Mutations in a minibinder against a MaoC-like protein

The target is a MaoC-like domain-containing protein from Mycobacteriales. Its site combines an exposed strand edge with helices and loops bearing aromatic and charged side chains.

Target sequence: MNATPPSPSVYAEDFTPGQIHKLGDHTVSKAELVDFATRWDAQWFHIDEDAANQGHFRGLIASGVHTIAIAQRLLTQTMLNQWAVIAGLGFDKVRFPAPVRPGNVLTGTAQIAEITLDGTRGRVKIEMRLTDQDDHTVLYAELTIVMWQREQATTPSGGFN

Starting binder, 76 residues: GDYEVQFNIFSYDEDIEMSVYPFFAVEEKDGDETYKMKILIEEYYGDKTTTYVYSTTTTIDKDGNKTFSASLEELN

Modelled complex:
């Protein structure tokens, strides 16, 4: 878990608490929603539309795990690939205030909540939020990323030839 | 008596907070794919913390037949 991109542009000390980053959008198709759940969380209200329409949720809903995965993907595509990442430590304070349904368009934001520097590393706590096209929050979570400080990586790529 | 457990592990109640630690494994053998997920959930409810393990297994054989199992275990 010590591998970093050859040329990361963002290190643990580069953040200021309160910074907000837009993560872009993801549209959740019915096929994607059912396909994810069929492999990972095949509960009937995630995969059987007829049953789900008659159930408590009144239609298909995404697995919460799928919603978390969408947030992670948006964060990776927009930010993490540029960061000197060592590890992710999991998701805390997870809430799902509204369900995700087929056709929803989810917009992500990440806000830097806390930075703790220690030796050559740092922990960056990120508040992640997904909202749907009607401004319903479908996910709130905190993710902690362990990152290098710049001093540790002062010889970028050069040592690797 | 008999008890049917239907569990949506992610509550849509704004007053419930969870810490979620998912583990995923995929194994392929002889054309069969097995997808295993295990989620450690710490659910915070006032001053009480309840810990659950939600586990799923899905097998898709080489002919496309699917089986699914899930369990929810409370640890305290």
């Amino acid at each position: 878990m010590n591998a970093t991109p050859p040329s990361p542009s963002v290190y643990a000390e580069d953040f200021t608490p309160g910074q907000i980053h837009k993560l872009g959008d993801h549209t959740v198709s019915k096929a994607e929603l059912v396909d994810f759940a069929t492999r990972w969380d095949a509960q009937w209200f995630h995969i059987d539309e007829d049953a789900a329409n008659q159930g408590h949720f009144r239609g298909l809903i995404a697995s919460g795990v799928h919603t978390i995965a969408i947030a992670q993907r948006l964060l990776t595509q927009t930010m993490l690939n540029q960061w000197a990442v060592i590890a992710g430590l999991g998701f805390d304070k997870v809430r799902f205030p509204a369900p995700v349904r087929p056709g929803n368009v989810l917009t992500g934001t990440a806000q830097i909540a806390e930075i703790t520097l220690d030796g050559t590393r740092g922990r960056v706590k990120i508040e992640m939020r997904l909202t749907d096209q009607d401004d319903h929050t479908v996910l709130y979570a905190e993710l902690t990323i362990v990152m290098w400080q710049r001093e540790q990586a002062t010889t970028p790529s050069g040592g690797f030839n | 008596g008999d008890y049917e457990v239907q569990f949506n592990i992610f509550s849509y109640d704004e007053d419930i907070e969870m810490s979620v630690y998912p583990f995923f494994a995929v194994e392929e053998k002889d054309g069969d794919e097995t997808y295993k997920m295990k989620i450690l959930i710490e659910e915070y409810y006032g001053d009480k913390t309840t810990t659950y393990v939600y586990s799923t297994t899905t097998t898709i054989d080489k002919d496309g037949n699917k089986t699914f199992s899930a369990s929810l275990e409370e640890l305290n």

All structures and outcomes here are computed by a model, and no binding has been measured. Each variant is compared with its parent, the best design so far, and mutations always refer to the binder.

1. What does V5P+V20L do to the starting design? Prediction: The model rates this variant more likely to bind, and it becomes the parent. In the first strand, Leu20 keeps valine's backbone hydrogen bond with target Phe91 and its packing against target Val94. Loop residue Pro5 grazes target Gln43, where valine had no steady contact. Leucine's longer reach may help, though neither mutation is tested alone.

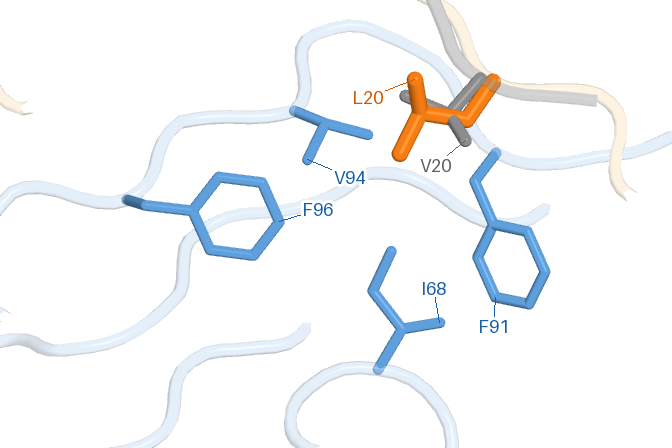
V20L beside target Phe91 and Val94, with the old side chain gray, the new one orange and target residues blue. Each close-up shows one of several predicted models, with close polar atoms joined by dashes; the text goes by what most predictions agree on, which may be fewer bonds.

2. How does I16Y+S19I fare? Prediction: Binding is less likely, so the parent stays. On the first strand, Ser19 hydrogen-bonds to target Asp92, while isoleucine can only rest against it, probably a poor match for a carboxylate. Loop position 16 stays at the fringe, near target Arg95.

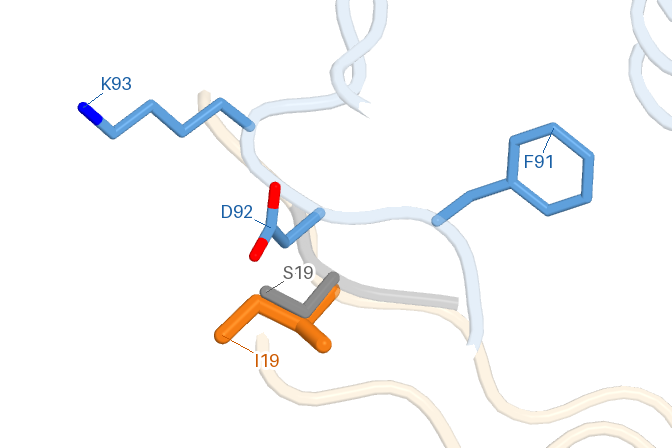
S19I beside target Phe91, Asp92 and Lys93.

3. What follows from S11A+E17D? Prediction: The variant is far less likely to bind, and the model cannot place it reliably. In the parent, loop residue Ser11 only brushes target Phe96, while Glu17 in the first strand forms a salt bridge with target Arg95. Aspartate keeps the charge but may lack the reach.

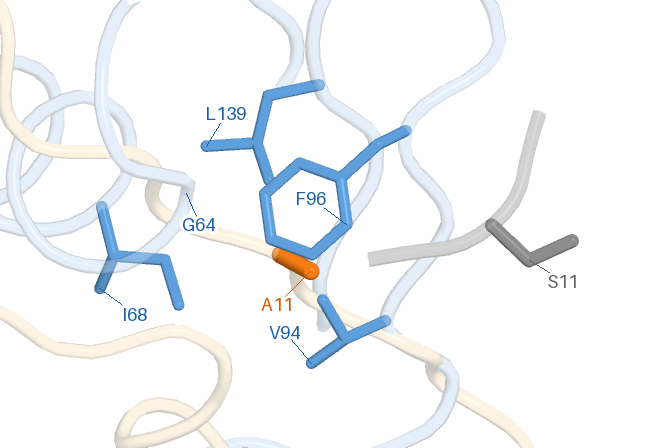
S11A, laid onto the parent's pose, near target Gly64, Val94 and Phe96.

4. What about F10Y+Y54N? Prediction: Binding becomes far less likely, with no dependable complex. The parent's loop residue Phe10 lies against target Gly64, Val65 and Phe96, and its third-strand Tyr54 hydrogen-bonds to target Asp41 and Gln43. An added hydroxyl might crowd the first spot, or the shorter asparagine might fall short of the second.

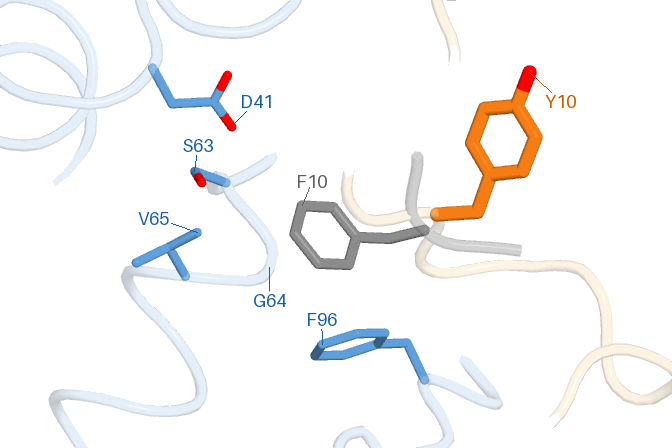
F10Y among target Gly64, Val65 and Phe96.

5. How does F7I+F68M compare? Prediction: It is about as likely to bind as the parent, which is kept. Loop position 7 loses its backbone hydrogen bond to target Gln43. In the fourth strand, Met68 still meets target Ala42 but trades target Asp41 and Gln43 for Ile47. Neither phenylalanine ring appears essential.

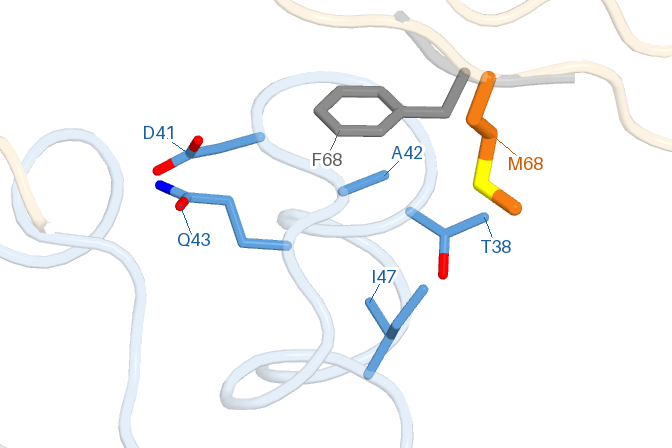
F68M near target Asp41, Ala42, Gln43 and Ile47.

6. What happens with E17R+L20D? Prediction: By the model, this variant is far less likely to bind, and its placement is uncertain. Arg17 would put a positive charge by target Arg95, in place of a salt bridge. Asp20 would bring a charge to where leucine covers nonpolar target Val94. Either could disrupt the strand pairing.

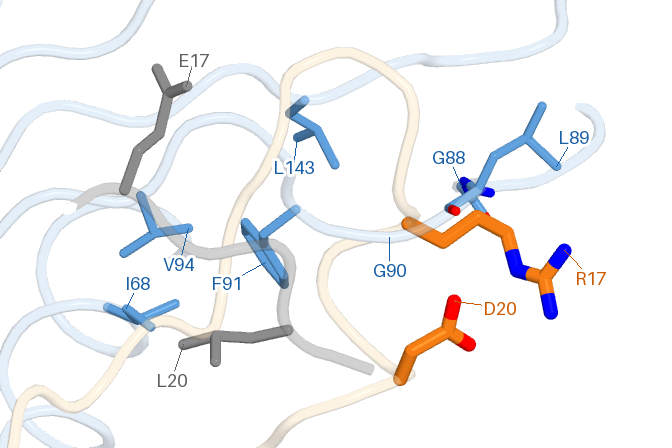
L20D and E17R, laid onto the parent's pose, with target Ile68, Phe91 and Val94.

7. What is the effect of F10N+F68L? Prediction: The variant is more likely to bind, and both mutations carry forward. Asn10 exchanges the ring's packing for a hydrogen bond to the backbone of target Ala62. Leu68 keeps target Ala42 while letting go of Asp41 and Gln43. Less bulk may suit one or both positions.

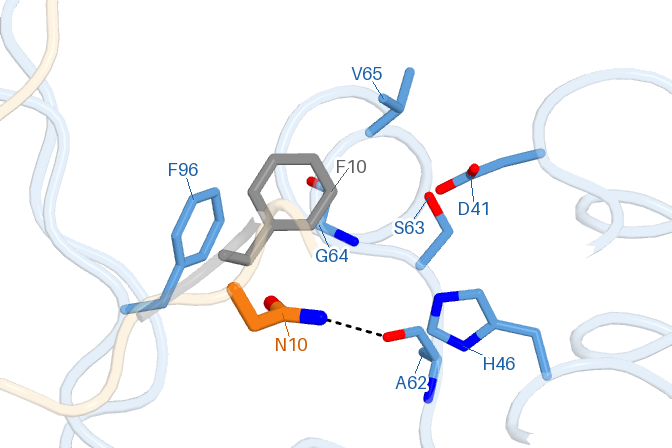
F10N near target Ala62, Gly64, Val65 and Phe96.

8. Where does S19G+K36Y stand? Prediction: It is less likely to bind than the new parent. Gly19 loses serine's hydrogen bond and packing with target Asp92, and glycine may also loosen the strand. Position 36, in the second strand, only skims target Trp40 before and after.

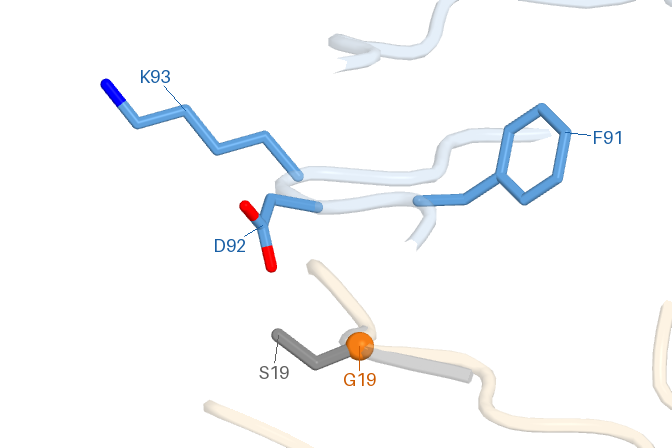
S19G beside target Phe91, Asp92 and Lys93.

9. What comes of F7M+N8S? Prediction: The modelled chance of binding falls. In the binder's loop, Asn8 leans on target Phe45, whereas the shorter serine finds no lasting contact. Position 7 has only glancing contact either way, so the lost packing at 8 is a plausible cause.

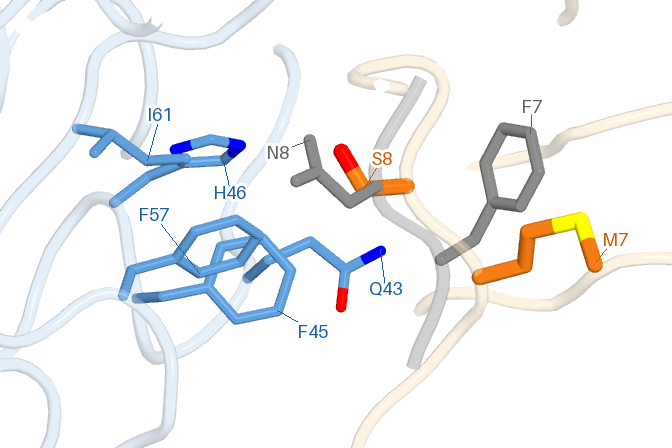
N8S and F7M near target Gln43, Phe45 and Phe57.

10. How does the model judge Q6I+F24Y? Prediction: Binding is far less likely. Loop residue Gln6 hydrogen-bonds to target Trp44 and packs against it, and isoleucine does neither. First-strand Tyr24 keeps phenylalanine's contacts with target Trp40 and Val65. The visible loss is at 6, but a hydroxyl in the nonpolar patch may also cost something.

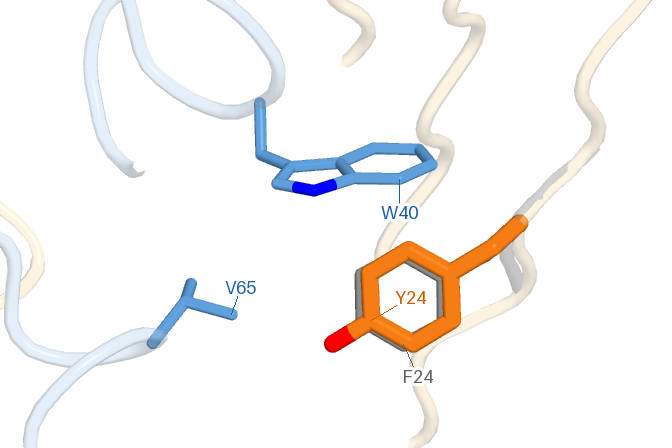
F24Y beside target Trp40 and Val65.

11. What does M18W+L20F bring? Prediction: The variant is less likely to bind. Both first-strand residues keep their backbone hydrogen bonds, while Trp18 adds contact with target Val94 and Phe20 with target Ile68 and Phe96. These contacts do not explain the decline, though the larger rings may strain the fit.

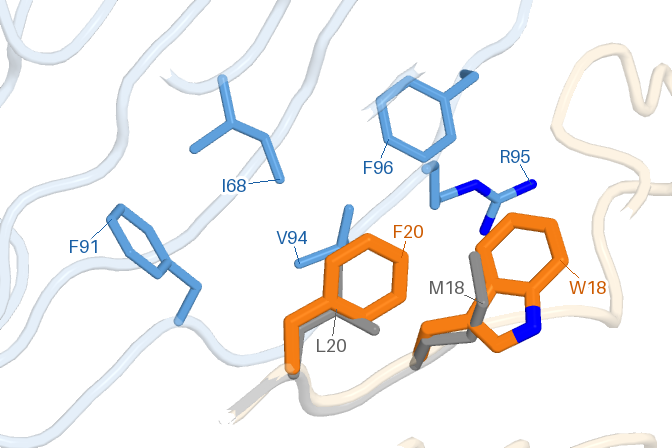
M18W and L20F with target Ile68, Phe91, Val94 and Phe96.

12. And Q6H+Y12H? Prediction: The model makes binding less likely. His6 loses glutamine's hold on target Trp44. In the loop, His12 keeps tyrosine's contact with target Ala98 and Pro99 but leaves target Phe57, instead meeting Phe96 and hydrogen-bonding to its backbone. The gains apparently do not repay the losses.

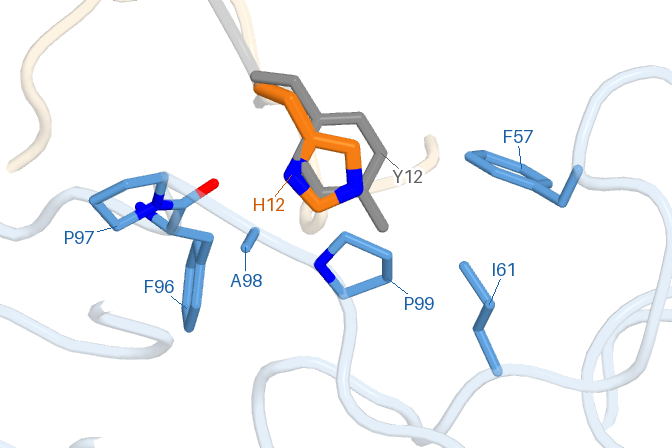
Y12H among target Phe57, Phe96, Ala98 and Pro99.

13. How does I9W+L20Y turn out? Prediction: It is far less likely to bind, and no trustworthy arrangement emerges. The parent's loop residue Ile9 sits against target Gly64, and its Leu20 against target Val94. Large aromatic side chains may overfill either space.

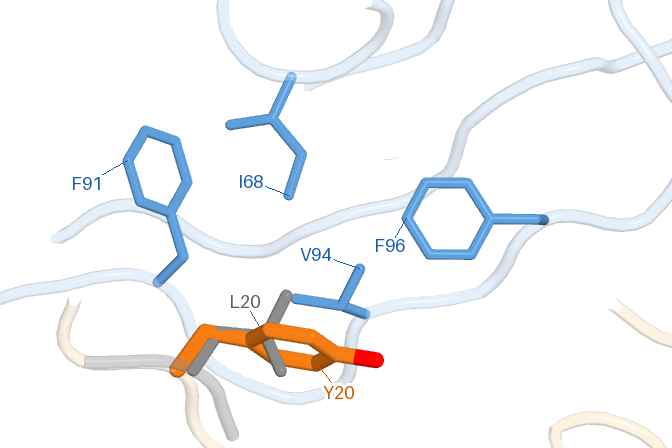
L20Y near target Ile68, Phe91, Val94 and Phe96.

14. What results from I16R+F24R? Prediction: The likelihood of binding drops sharply, leaving the binder without a reliable position. The parent's Ile16 is peripheral, but its Phe24 covers target Trp40 and Val65. Charged arginine probably suits that hydrophobic surface poorly.

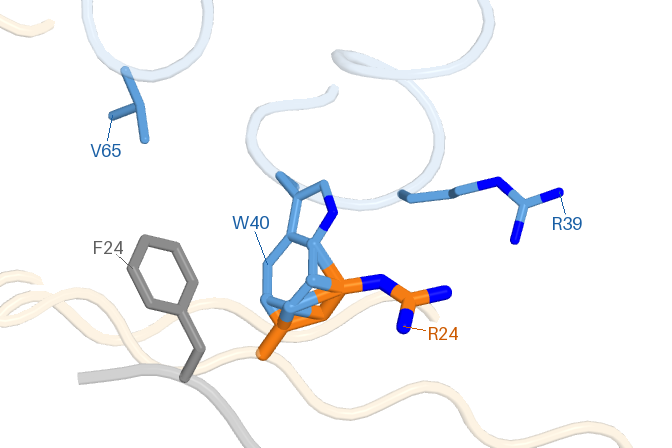
F24R beside target Arg39, Trp40 and Val65.

15. What does N10E+E17D do? Prediction: This variant is far less likely to bind, with no convincing complex. Glutamate cannot donate a side-chain hydrogen bond to the backbone of target Ala62 as Asn10 can. Asp17 shortens a side chain that lies along target Lys93 and Arg95. Both variants containing E17D fare badly, which casts suspicion on it without isolating it.

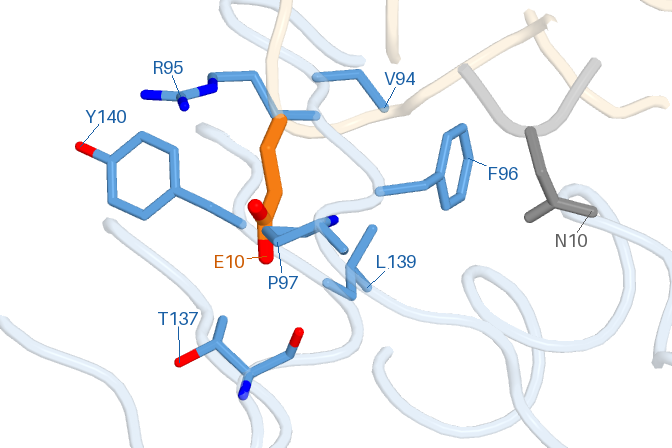
N10E, laid onto the parent's pose, with target Val94, Arg95, Phe96 and Pro97.

16. How does N10A+L68I fare? Prediction: By the model it is far more likely to bind, and it becomes the parent. Ala10 gives up the hydrogen bond to target Ala62 and nestles against target Phe96, while binder Ile68, like leucine, touches target Ala42. Binder Tyr12 gains target Ile61 and Phe96, and binder Ile9 leaves target Gly64. A small residue may let the loop settle, although the two mutations cannot be separated.

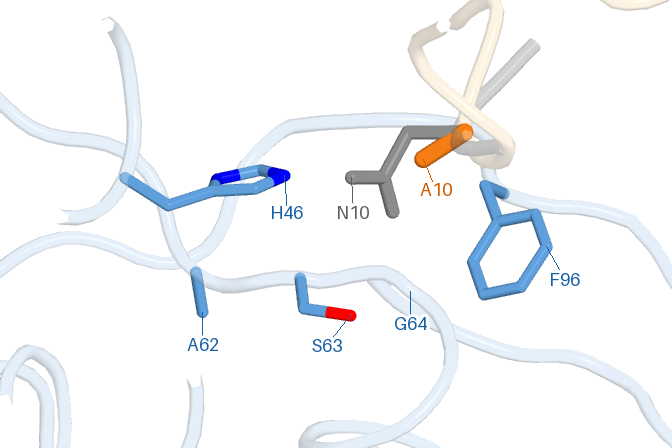
N10A near target Ala62, Gly64 and Phe96.

17. What happens with F7L+E17P? Prediction: Binding is far less likely and the model finds no secure placement, so the parent stays. Proline removes Glu17's salt bridge with target Arg95 and, lacking a backbone NH, may distort the strand. Binder Phe7 bonds to target Gln43 through its backbone, which leucine could in principle also do.

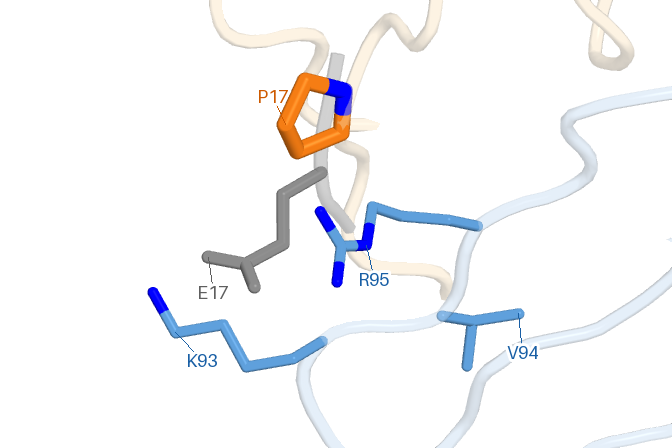
E17P beside target Lys93, Val94 and Arg95.

The best design is variant 16, which carries V5P+F10A+V20L+F68I and is predicted to be far more likely to bind than the start.

Final sequence: GDYEPQFNIASYDEDIEMSLYPFFAVEEKDGDETYKMKILIEEYYGDKTTTYVYSTTTTIDKDGNKTISASLEELN

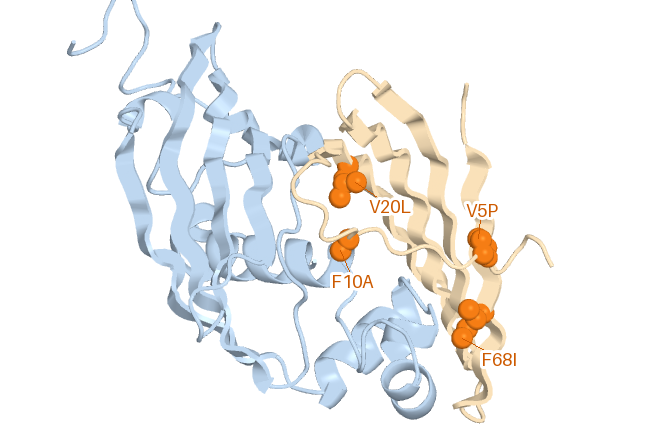
The final complex, with the target pale blue, the binder pale orange and side chains that differ from the start as orange spheres.

What does this target want from a binder? Because the mutations come in pairs, preferences at single positions are inferences. The predictions favor a strand whose Met18 and Leu20 pair with the backbone of target Phe91, Lys93 and Val94 and offer medium-sized nonpolar side chains. Alongside, they favor glutamate at 17 for target Arg95, and hydroxyls at 19 and 21 for target Asp92.

In the binder's loop, the favored residues are Gln6 for target Trp44, Asn8 for target Phe45, a small Ala10 for target Phe96, and aromatic Tyr12 for the patch around target Phe57 and Pro99. On the binder's sheet, Phe24, Val26, Tyr35 and Met37 surround target Trp40, Tyr54 hydrogen-bonds to target Asp41 and Gln43, and an aliphatic residue at 68 suffices for target Ala42.

The predictions argue against shortening Glu17, reversing its charge or replacing it with proline, and against losing the hydrogen-bonding side chains at binder positions 6, 19 and 54. They also disfavor charges at 10, 20 and 24, and aromatic bulk at 20, even where it adds contacts.